# Fitting a minibinder to a Planococcus DUF4367 protein

A tyrosine projects from a helix of our target, a DUF4367 domain-containing protein from Planococcus, and meets side chains from three strands of a 64-residue minibinder. Beside it, the binder's fourth strand pairs with a strand of the target.

The target's sequence: MEYIIERNSSTRTDDKATDVQAAGLKEYVNYNVNEEGYKLHSIIPIPNGDHLVVLEPDNSIAYNIYYYDNDSGKMILEFETADMLEQLKLIKETDEVIIENSEGIFECKYVKSRINIFDSGSIISEVLDVFLTVNKVE

The starting binder: SRVKPLAIEEIGNRVIVMFQIGEFIYIKVHDKKTGEIHVFPIDDRAEAERVFEEQKEEARRLAQ

Computed backbone of the complex, before any changes:
């Protein structure tokens, strides 16, 4: 993800203009921080009451990847990553993947992946499923 | 995940998006030629629709 630099302007000219702009800016920043994997870098006031809003990628934000046994369809691990594509690439390129869960230790190998796209009204979200061969190590 | 737009238009070098987060409607204008991004947070739906139309007119003027 890249830095975002945006000019933020009010459309109001009445005595509510400053308060509405501040509330709208706050909600916009909070959405991007909480839902889009950014953190607030700076808000820079500029002439005429506008602001430059600078958002930087937050590599500490975790996305979920679900690992499944390809044969049984059973989920074996929920994994958090800051970068789903990097994690997927690593799993596809690694000859020996070891997963430990409450049921034991498993030797795994990549088979396929599936992306699920959910429309929950005003928000679209994505979930990555990864299917593995799974062999328990005793 | 990205917010689902209420409306989106591409006119010339500009992409104009209207979307809602909470009680606010945002008009976001991205000029692909300059890279500039301009966002208008608006608390009234009728005003948001007016601003969306104004941004479309401006984009048409610039595309001439």
């Amino acid at each position: 993800m890249e830095y975002i630099i945006e000019r933020n302007s009010s459309t109001r000219t009445d005595d509510k203009a400053t308060d509405v702009q501040a509330a709208g800016l706050k909600e916009y920043v909070n959405y991007n921080v909480n839902e889009e994997g950014y953190k607030l870098h700076s808000i820079i006031p500029i002439p005429n009451g506008d602001h430059l809003v600078v958002l930087e990628p937050d590599n500490s934000i975790a996305y979920n990847i679900y690992y499944y046994d390809n044969d049984s369809g059973k989920m074996i691990l929920e994994f958090e990553t800051a970068d789903m594509l990097e994690q997927l690439k690593l799993i596809k390129e690694t000859d020996e993947v070891i997963i430990e869960n409450s049921e034991g230790i498993f030797e795994c190998k990549y088979v396929k992946s599936r992306i699920n796209i959910f429309d929950s009204g005003s928000i679209i979200s994505e979930v990555l499923d990864v299917f593995l061969t799974v062999n328990k190590v005793e | 995940s990205r917010v689902k737009p209420l409306a989106i238009e591409e006119i010339g070098n500009r992409v104009i998006v209207m979307f809602q987060i909470g009680e606010f409607i945002y008009i976001k204008v991205h000029d692909k030629k300059t890279g500039e991004i301009h966002v208008f947070p608006i608390d009234d739906r009728a005003e948001a629709e007016r601003v969306f139309e104004e941004q479309k007119e401006e984009a048409r003027r610039l595309a001439q």

Every structure and binding effect here is computed, not measured. Each variant is compared with its parent, the best design up to that point.

## 1. Lys4Arg + His38Arg

Does Lys4Arg + His38Arg leave affinity intact? Yes, predicted affinity holds. In the binder's opening loop, Arg4 keeps the salt bridge to target Asp119 but loses a backbone hydrogen bond to Ser122. On the fourth strand, Arg38 gains a salt bridge to target Asp50 while approaching the target's positive Arg7, effects that may cancel.

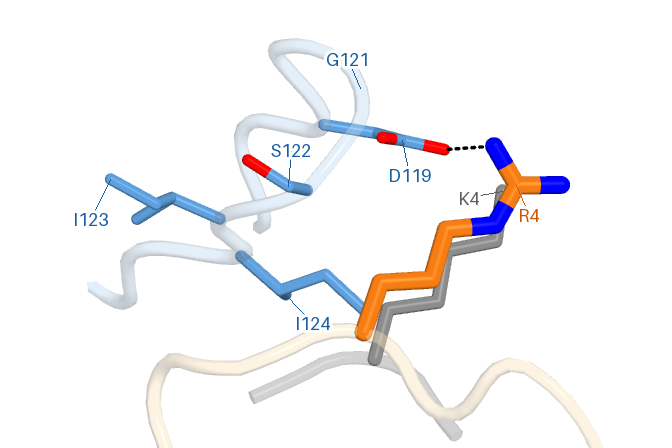
Lys4Arg near target Asp119 and Ile124, with the old side chain gray, the new one orange and target residues blue. Here and below, any dashes link polar atoms that lie close in one sampled model; some don't hold up in repeat predictions, and the text doesn't count them.

## 2. Lys4Arg

Should Lys4Arg alone bind worse than the parent? No, it should bind about the same. This time Arg4 makes no lasting contact with the target, which suggests that lysine's salt bridge to target Asp119 contributes little.

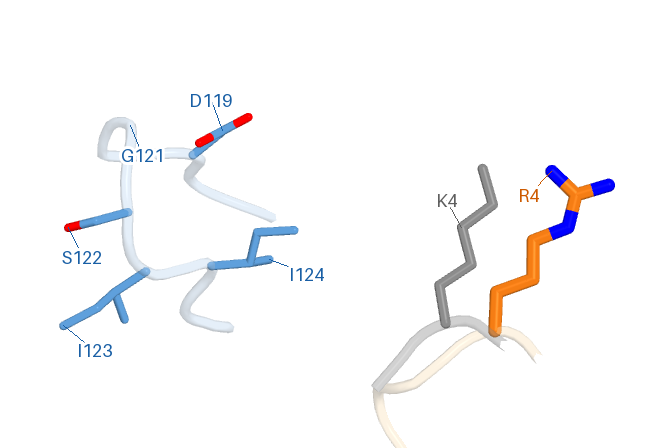
Lys4Arg beside target Asp119, Ser122 and Ile124.

## 3. Lys4Leu + Ile21Ala

Does binding survive Lys4Leu + Ile21Ala? Yes, it is predicted to stay intact. Leu4 gives up lysine's contacts. In another binder loop, the small Ala21 still touches target Tyr31 but no longer Glu27, which binder residues 23 and 24 now reach. The starting design remains the parent.

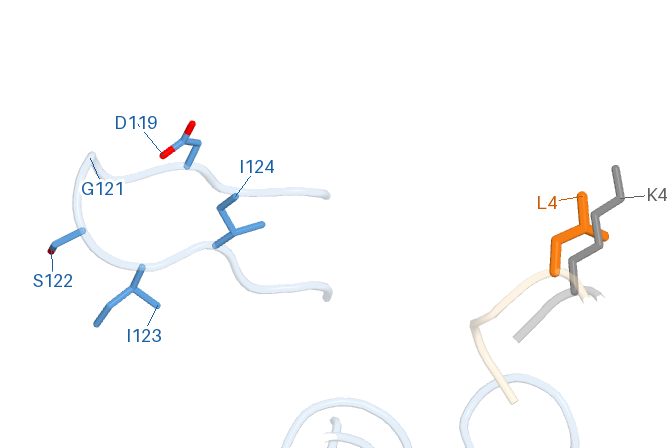
Lys4Leu with target Asp119, Ser122 and Ile124.

## 4. Val39Arg + Val51Pro

Does Val39Arg + Val51Pro improve affinity? No, predicted affinity drops sharply, and the binder has no reliable placement. Its Val39 normally rests against target Glu6 and Tyr28 within the strand pairing, and its Val51 against target Thr11. Arginine may crowd that pairing and proline may disrupt the binder's helix, but their effects cannot be separated.

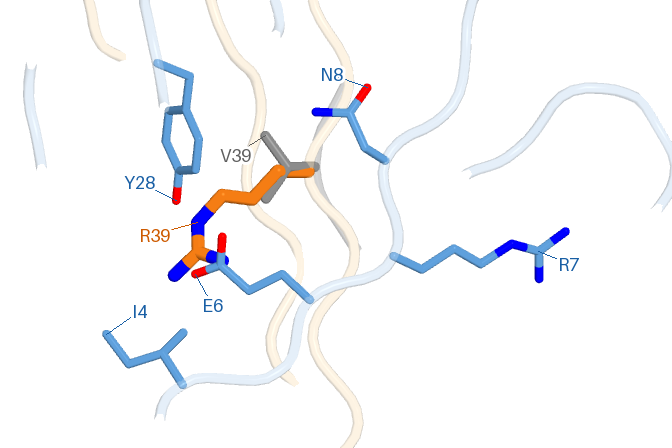
Val39Arg, overlaid on the parent's pose, near target Glu6, Arg7 and Tyr28.

## 5. Pro41Leu

Which binds more tightly, the Pro41Leu variant or the parent? The variant is predicted to. On the binder's fourth strand, proline touches target Asn8 and Gly24 but has no amide hydrogen to donate. Leucine adds a backbone hydrogen bond with target Ser9 and lies against the target helix at Gln21, Gly24 and Leu25. Longer strand pairing and fuller packing probably both help. This variant becomes the parent.

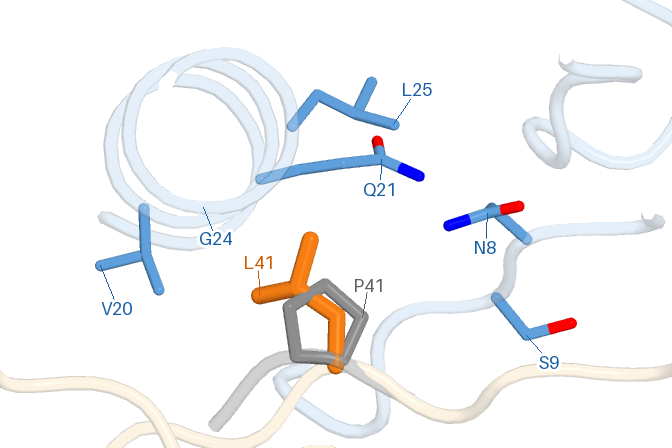
Pro41Leu among target Ser9, Gln21, Gly24 and Leu25.

## 6. Ile37Lys

Is Ile37Lys a gain-of-affinity replacement? No, it reduces predicted affinity. Both residues touch target Glu6 and pair with the backbone of target Arg7, so the contacts do not explain the loss. Isoleucine's stronger preference for strands may matter here.

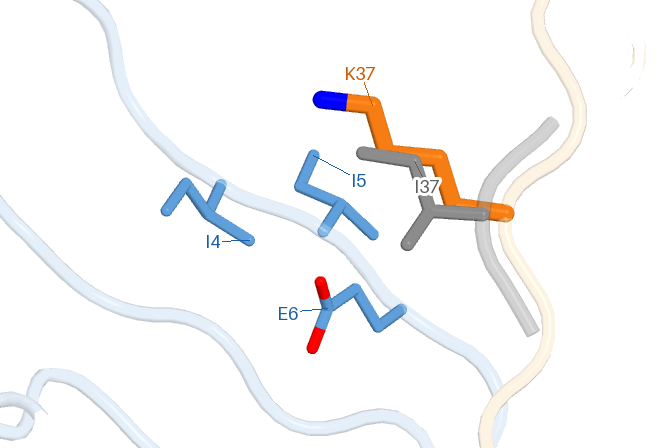
Ile37Lys opposite target Ile4, Ile5 and Glu6.

## 7. Leu41Phe

Does Leu41Phe leave affinity intact? No, computed affinity drops. Phenylalanine keeps leucine's contacts and adds packing against target Asn8 and Ser9. Touching more need not mean fitting better: the rigid ring may be too bulky between the target's strand and helix.

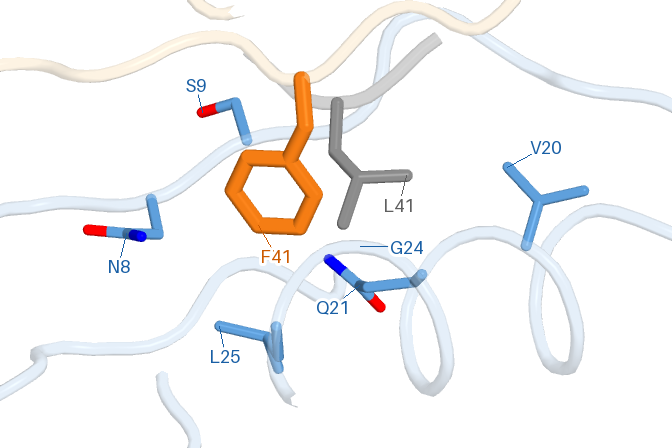
Leu41Phe among target Asn8, Ser9, Gly24 and Leu25.

## 8. Tyr26His

Should Tyr26His bind worse than the parent? Yes, it is expected to bind far worse. On the binder's third strand, tyrosine covers target Gly24 and Tyr28 and hydrogen-bonds to the glycine's backbone. Histidine retains only the Tyr28 contact. A smaller, more polar ring probably suits this helix face poorly.

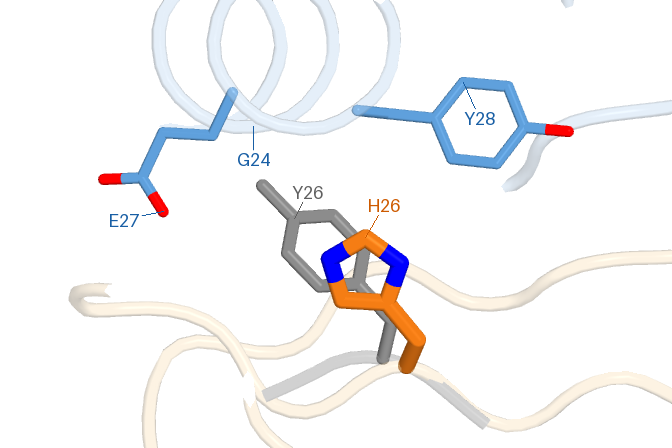
Tyr26His facing target Gly24, Glu27 and Tyr28.

## 9. Ile21Pro + Tyr26Phe

Does binding survive Ile21Pro + Tyr26Phe? Yes, and it is predicted to improve. Phe26 loses the hydrogen bond to target Gly24 but lies against Glu27 and Tyr28, so the hydroxyl appears dispensable. Pro21 stays on target Tyr31 and leaves Glu27, which gains hydrogen bonds from the backbone of binder residues 23 and 24. Proline may shape this loop favorably, though neither replacement can be credited alone. Both carry forward into the new parent.

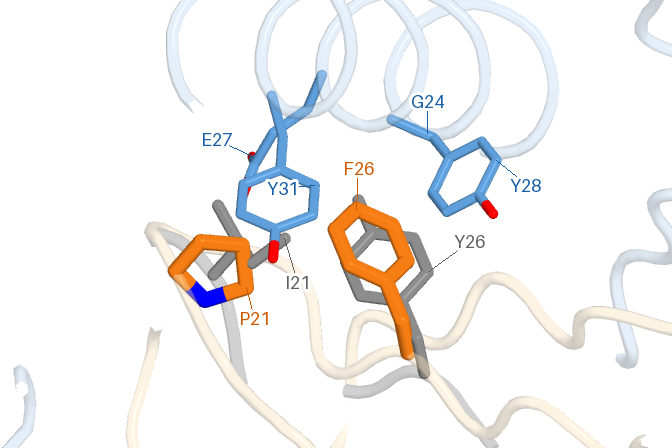
Ile21Pro + Tyr26Phe along target Gly24, Glu27, Tyr28 and Tyr31.

## 10. Val3Glu

Does Val3Glu improve affinity? No, modelled affinity is steady. Glutamate leans on target Tyr31 as valine does, and the opening loop may be exposed enough to leave the new charge in water.

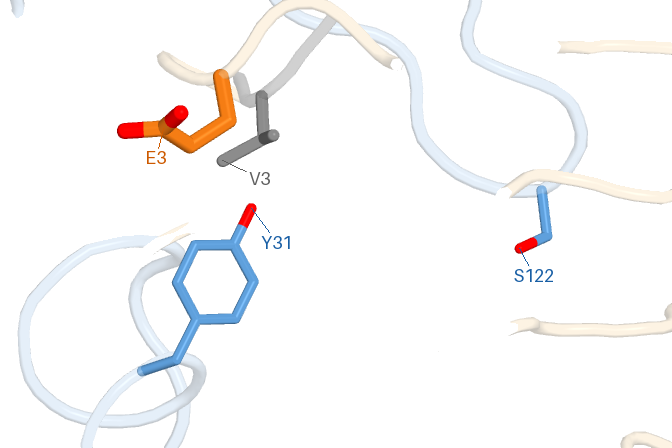
Val3Glu near target Tyr31 and Ser122.

## 11. Glu23Asp

Which binds more tightly, the Glu23Asp variant or the parent? Neither, as the predictions look equivalent. This binder loop residue bonds to target Glu27 through its backbone, and aspartate preserves that link. The shorter side chain brings two negative charges close, at no evident cost.

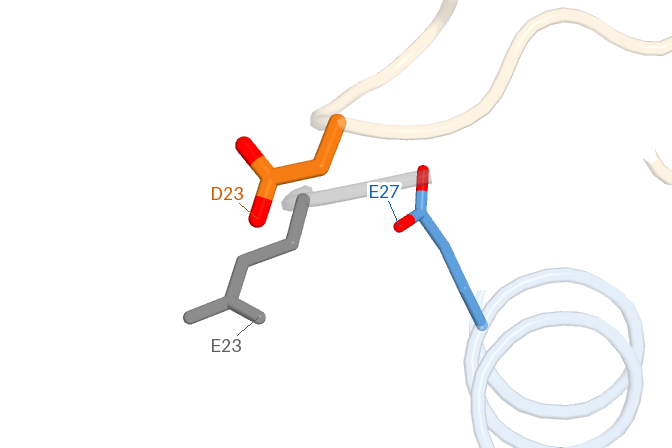
Glu23Asp beside target Glu27.

## 12. Phe24Asp

Is Phe24Asp a gain-of-affinity replacement? No, it greatly reduces predicted affinity. From the same loop, phenylalanine spreads over target Val20, Ala23, Gly24 and Glu27. Aspartate keeps only the backbone bond to Glu27 and sets a like charge beside it. Uncovering a nonpolar patch while adding repulsion likely explains the fall.

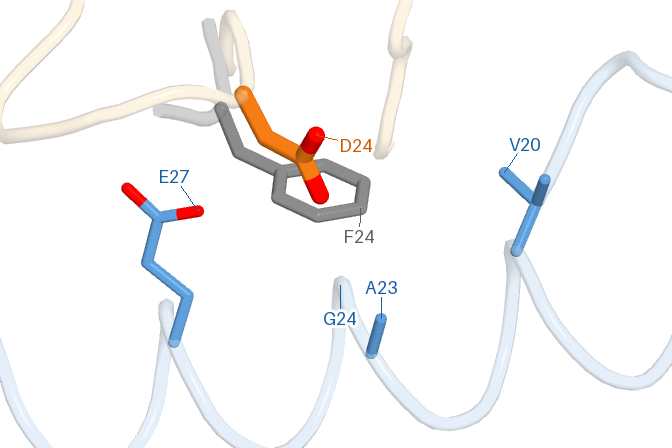
Phe24Asp over target Val20, Ala23, Gly24 and Glu27.

## 13. Phe19His + Lys28Glu

Does Phe19His + Lys28Glu leave affinity intact? No, computed affinity falls steeply. His19, on the binder's second strand, still meets target Tyr31. On the third, Glu28 loses lysine's salt bridge to target Glu6 and hydrogen bond to target Tyr28. The charge reversal is the likelier cause, although it is not tested alone.

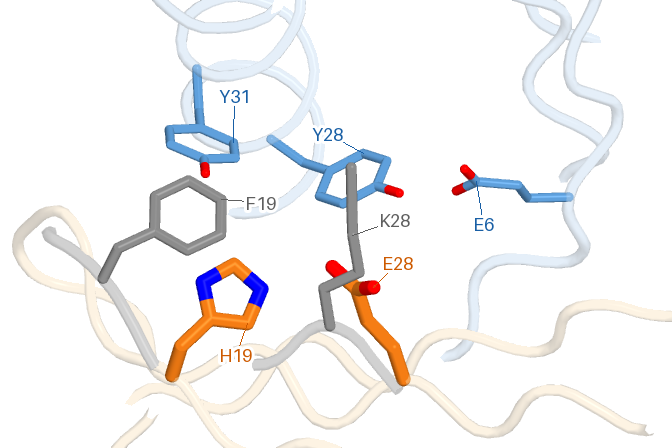
Phe19His + Lys28Glu with target Glu6, Tyr28 and Tyr31.

## 14. Val3Tyr

Should Val3Tyr bind worse than the parent? No, it is expected to bind about as well. The larger side chain rests on the same target residue, Tyr31, and finds no additional partner.

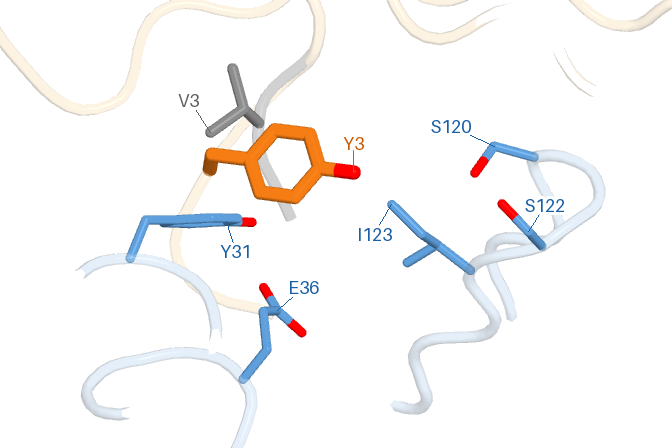
Val3Tyr near target Tyr31, Glu36 and Ser122.

## 15. Phe26Thr

Does binding survive Phe26Thr intact? No, it is predicted to weaken. Threonine still reaches target Tyr28 but loses Glu27. The binder shifts, and its Gly22 no longer hydrogen-bonds to that glutamate. A large aromatic ring seems to help seat the binder, though size alone cannot explain why histidine costs more in its own parent.

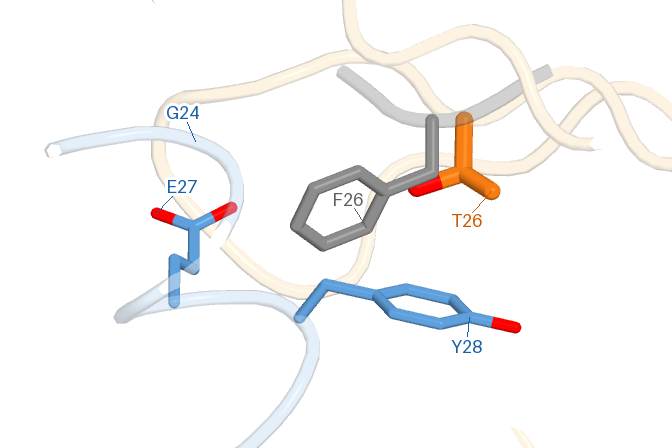
Phe26Thr facing target Gly24, Glu27 and Tyr28.

## 16. Val3Gln + Phe40Leu

Does Val3Gln + Phe40Leu improve affinity? No, predicted affinity is steady. Gln3 only grazes target Tyr31, and Leu40, on the fourth strand, loosens phenylalanine's contact with target Ser9. Neither original side-chain contact appears essential.

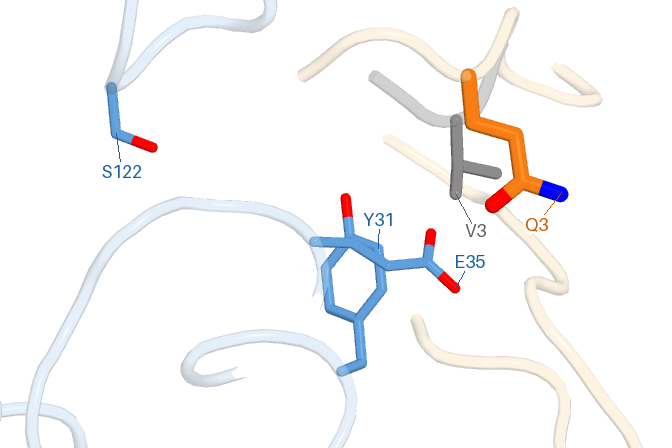
Val3Gln near target Tyr31, Glu35 and Ser122.

## 17. Ser1Asn + Lys28Phe

Which binds more tightly, the Ser1Asn + Lys28Phe variant or the parent? The parent, by a wide predicted margin, and the variant finds no dependable binding position. The binder's terminal Ser1 hardly meets the target, whereas its Lys28 bonds to target Glu6 and Tyr28 in ways phenylalanine cannot. Suspicion again falls on losing the lysine, without proof.

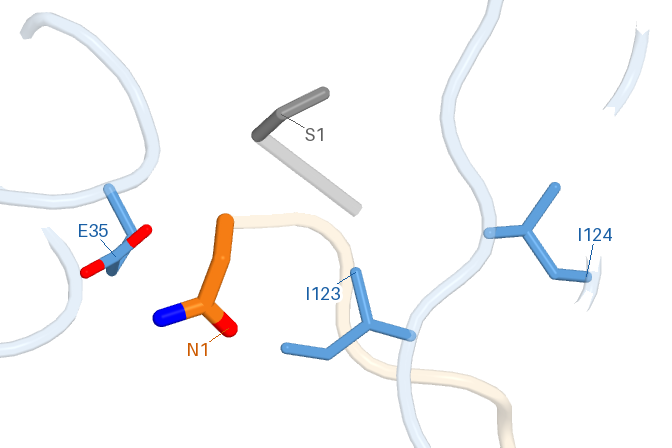
Ser1Asn, overlaid on the parent's pose, near target Glu35, Ile123 and Ile124.

## 18. Arg2Lys

Is Arg2Lys a gain-of-affinity replacement? No, modelled affinity is unchanged. In the opening loop, arginine forms a salt bridge with target Glu126 and a backbone bond with Ile124. Lysine still bonds to Ile124 and swaps the bridge for packing against target Glu36 and Ser125, apparently an even trade.

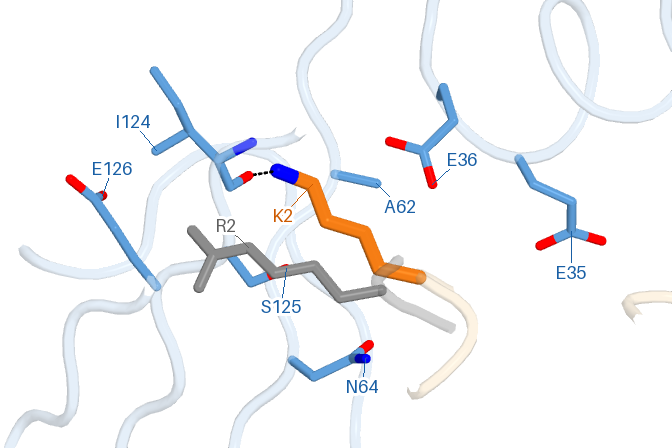
Arg2Lys among target Glu36, Ile124, Ser125 and Glu126.

## 19. Glu23Tyr

Does Glu23Tyr leave affinity intact? Yes, predicted affinity is preserved. The backbone hydrogen bond to target Glu27 persists, as it does with aspartate, suggesting that this loop position's side chain matters little.

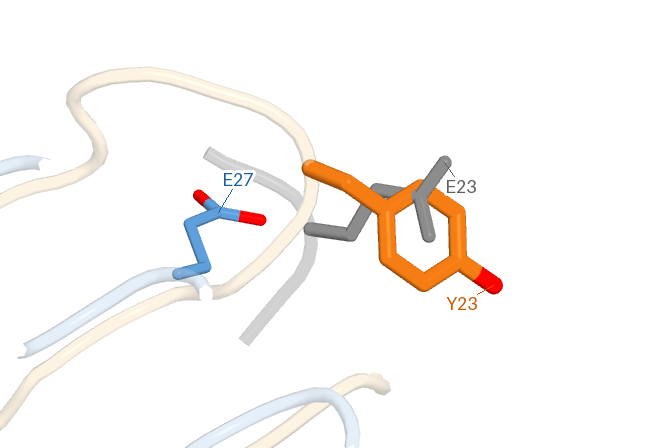
Glu23Tyr beside target Glu27.

## What this target wants from a binder

The best design carries Ile21Pro + Tyr26Phe + Pro41Leu. Its interface is modelled with confidence, and it is predicted to bind far better than the starting binder.

Its sequence: SRVKPLAIEEIGNRVIVMFQPGEFIFIKVHDKKTGEIHVFLIDDRAEAERVFEEQKEEARRLAQ

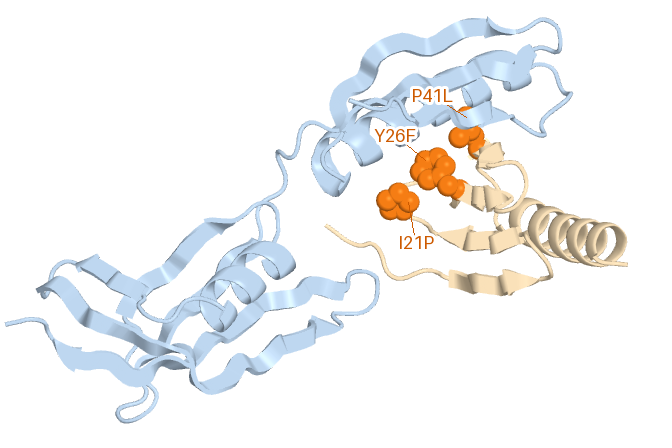
The final complex, with the target pale blue, the binder pale orange and the side chains that differ from the start as orange spheres.

The predictions favor a binder that pairs with the target strand from Arg7 to Ser9 while covering the neighboring helix. At binder position 41, leucine does both, outperforming proline and phenylalanine. Isoleucine is preferred over lysine at 37, and keeping Val39 and Val51 is prudent, since replacing them together with arginine and proline is very costly.

Against the target helix, the predictions favor phenylalanine at binder positions 24 and 26, the latter alongside Pro21, and a loop that offers its backbone to target Glu27. Binder Lys28, linking target Glu6 and Tyr28, also looks worth keeping, though that evidence comes from paired replacements. Binder positions 2, 3, 4, 23, 38 and 40 tolerate the changes tried, with no predicted gain.

Above all, the predictions argue against an acid at binder position 24, a smaller polar side chain at 26, and giving up the positive charge at 28.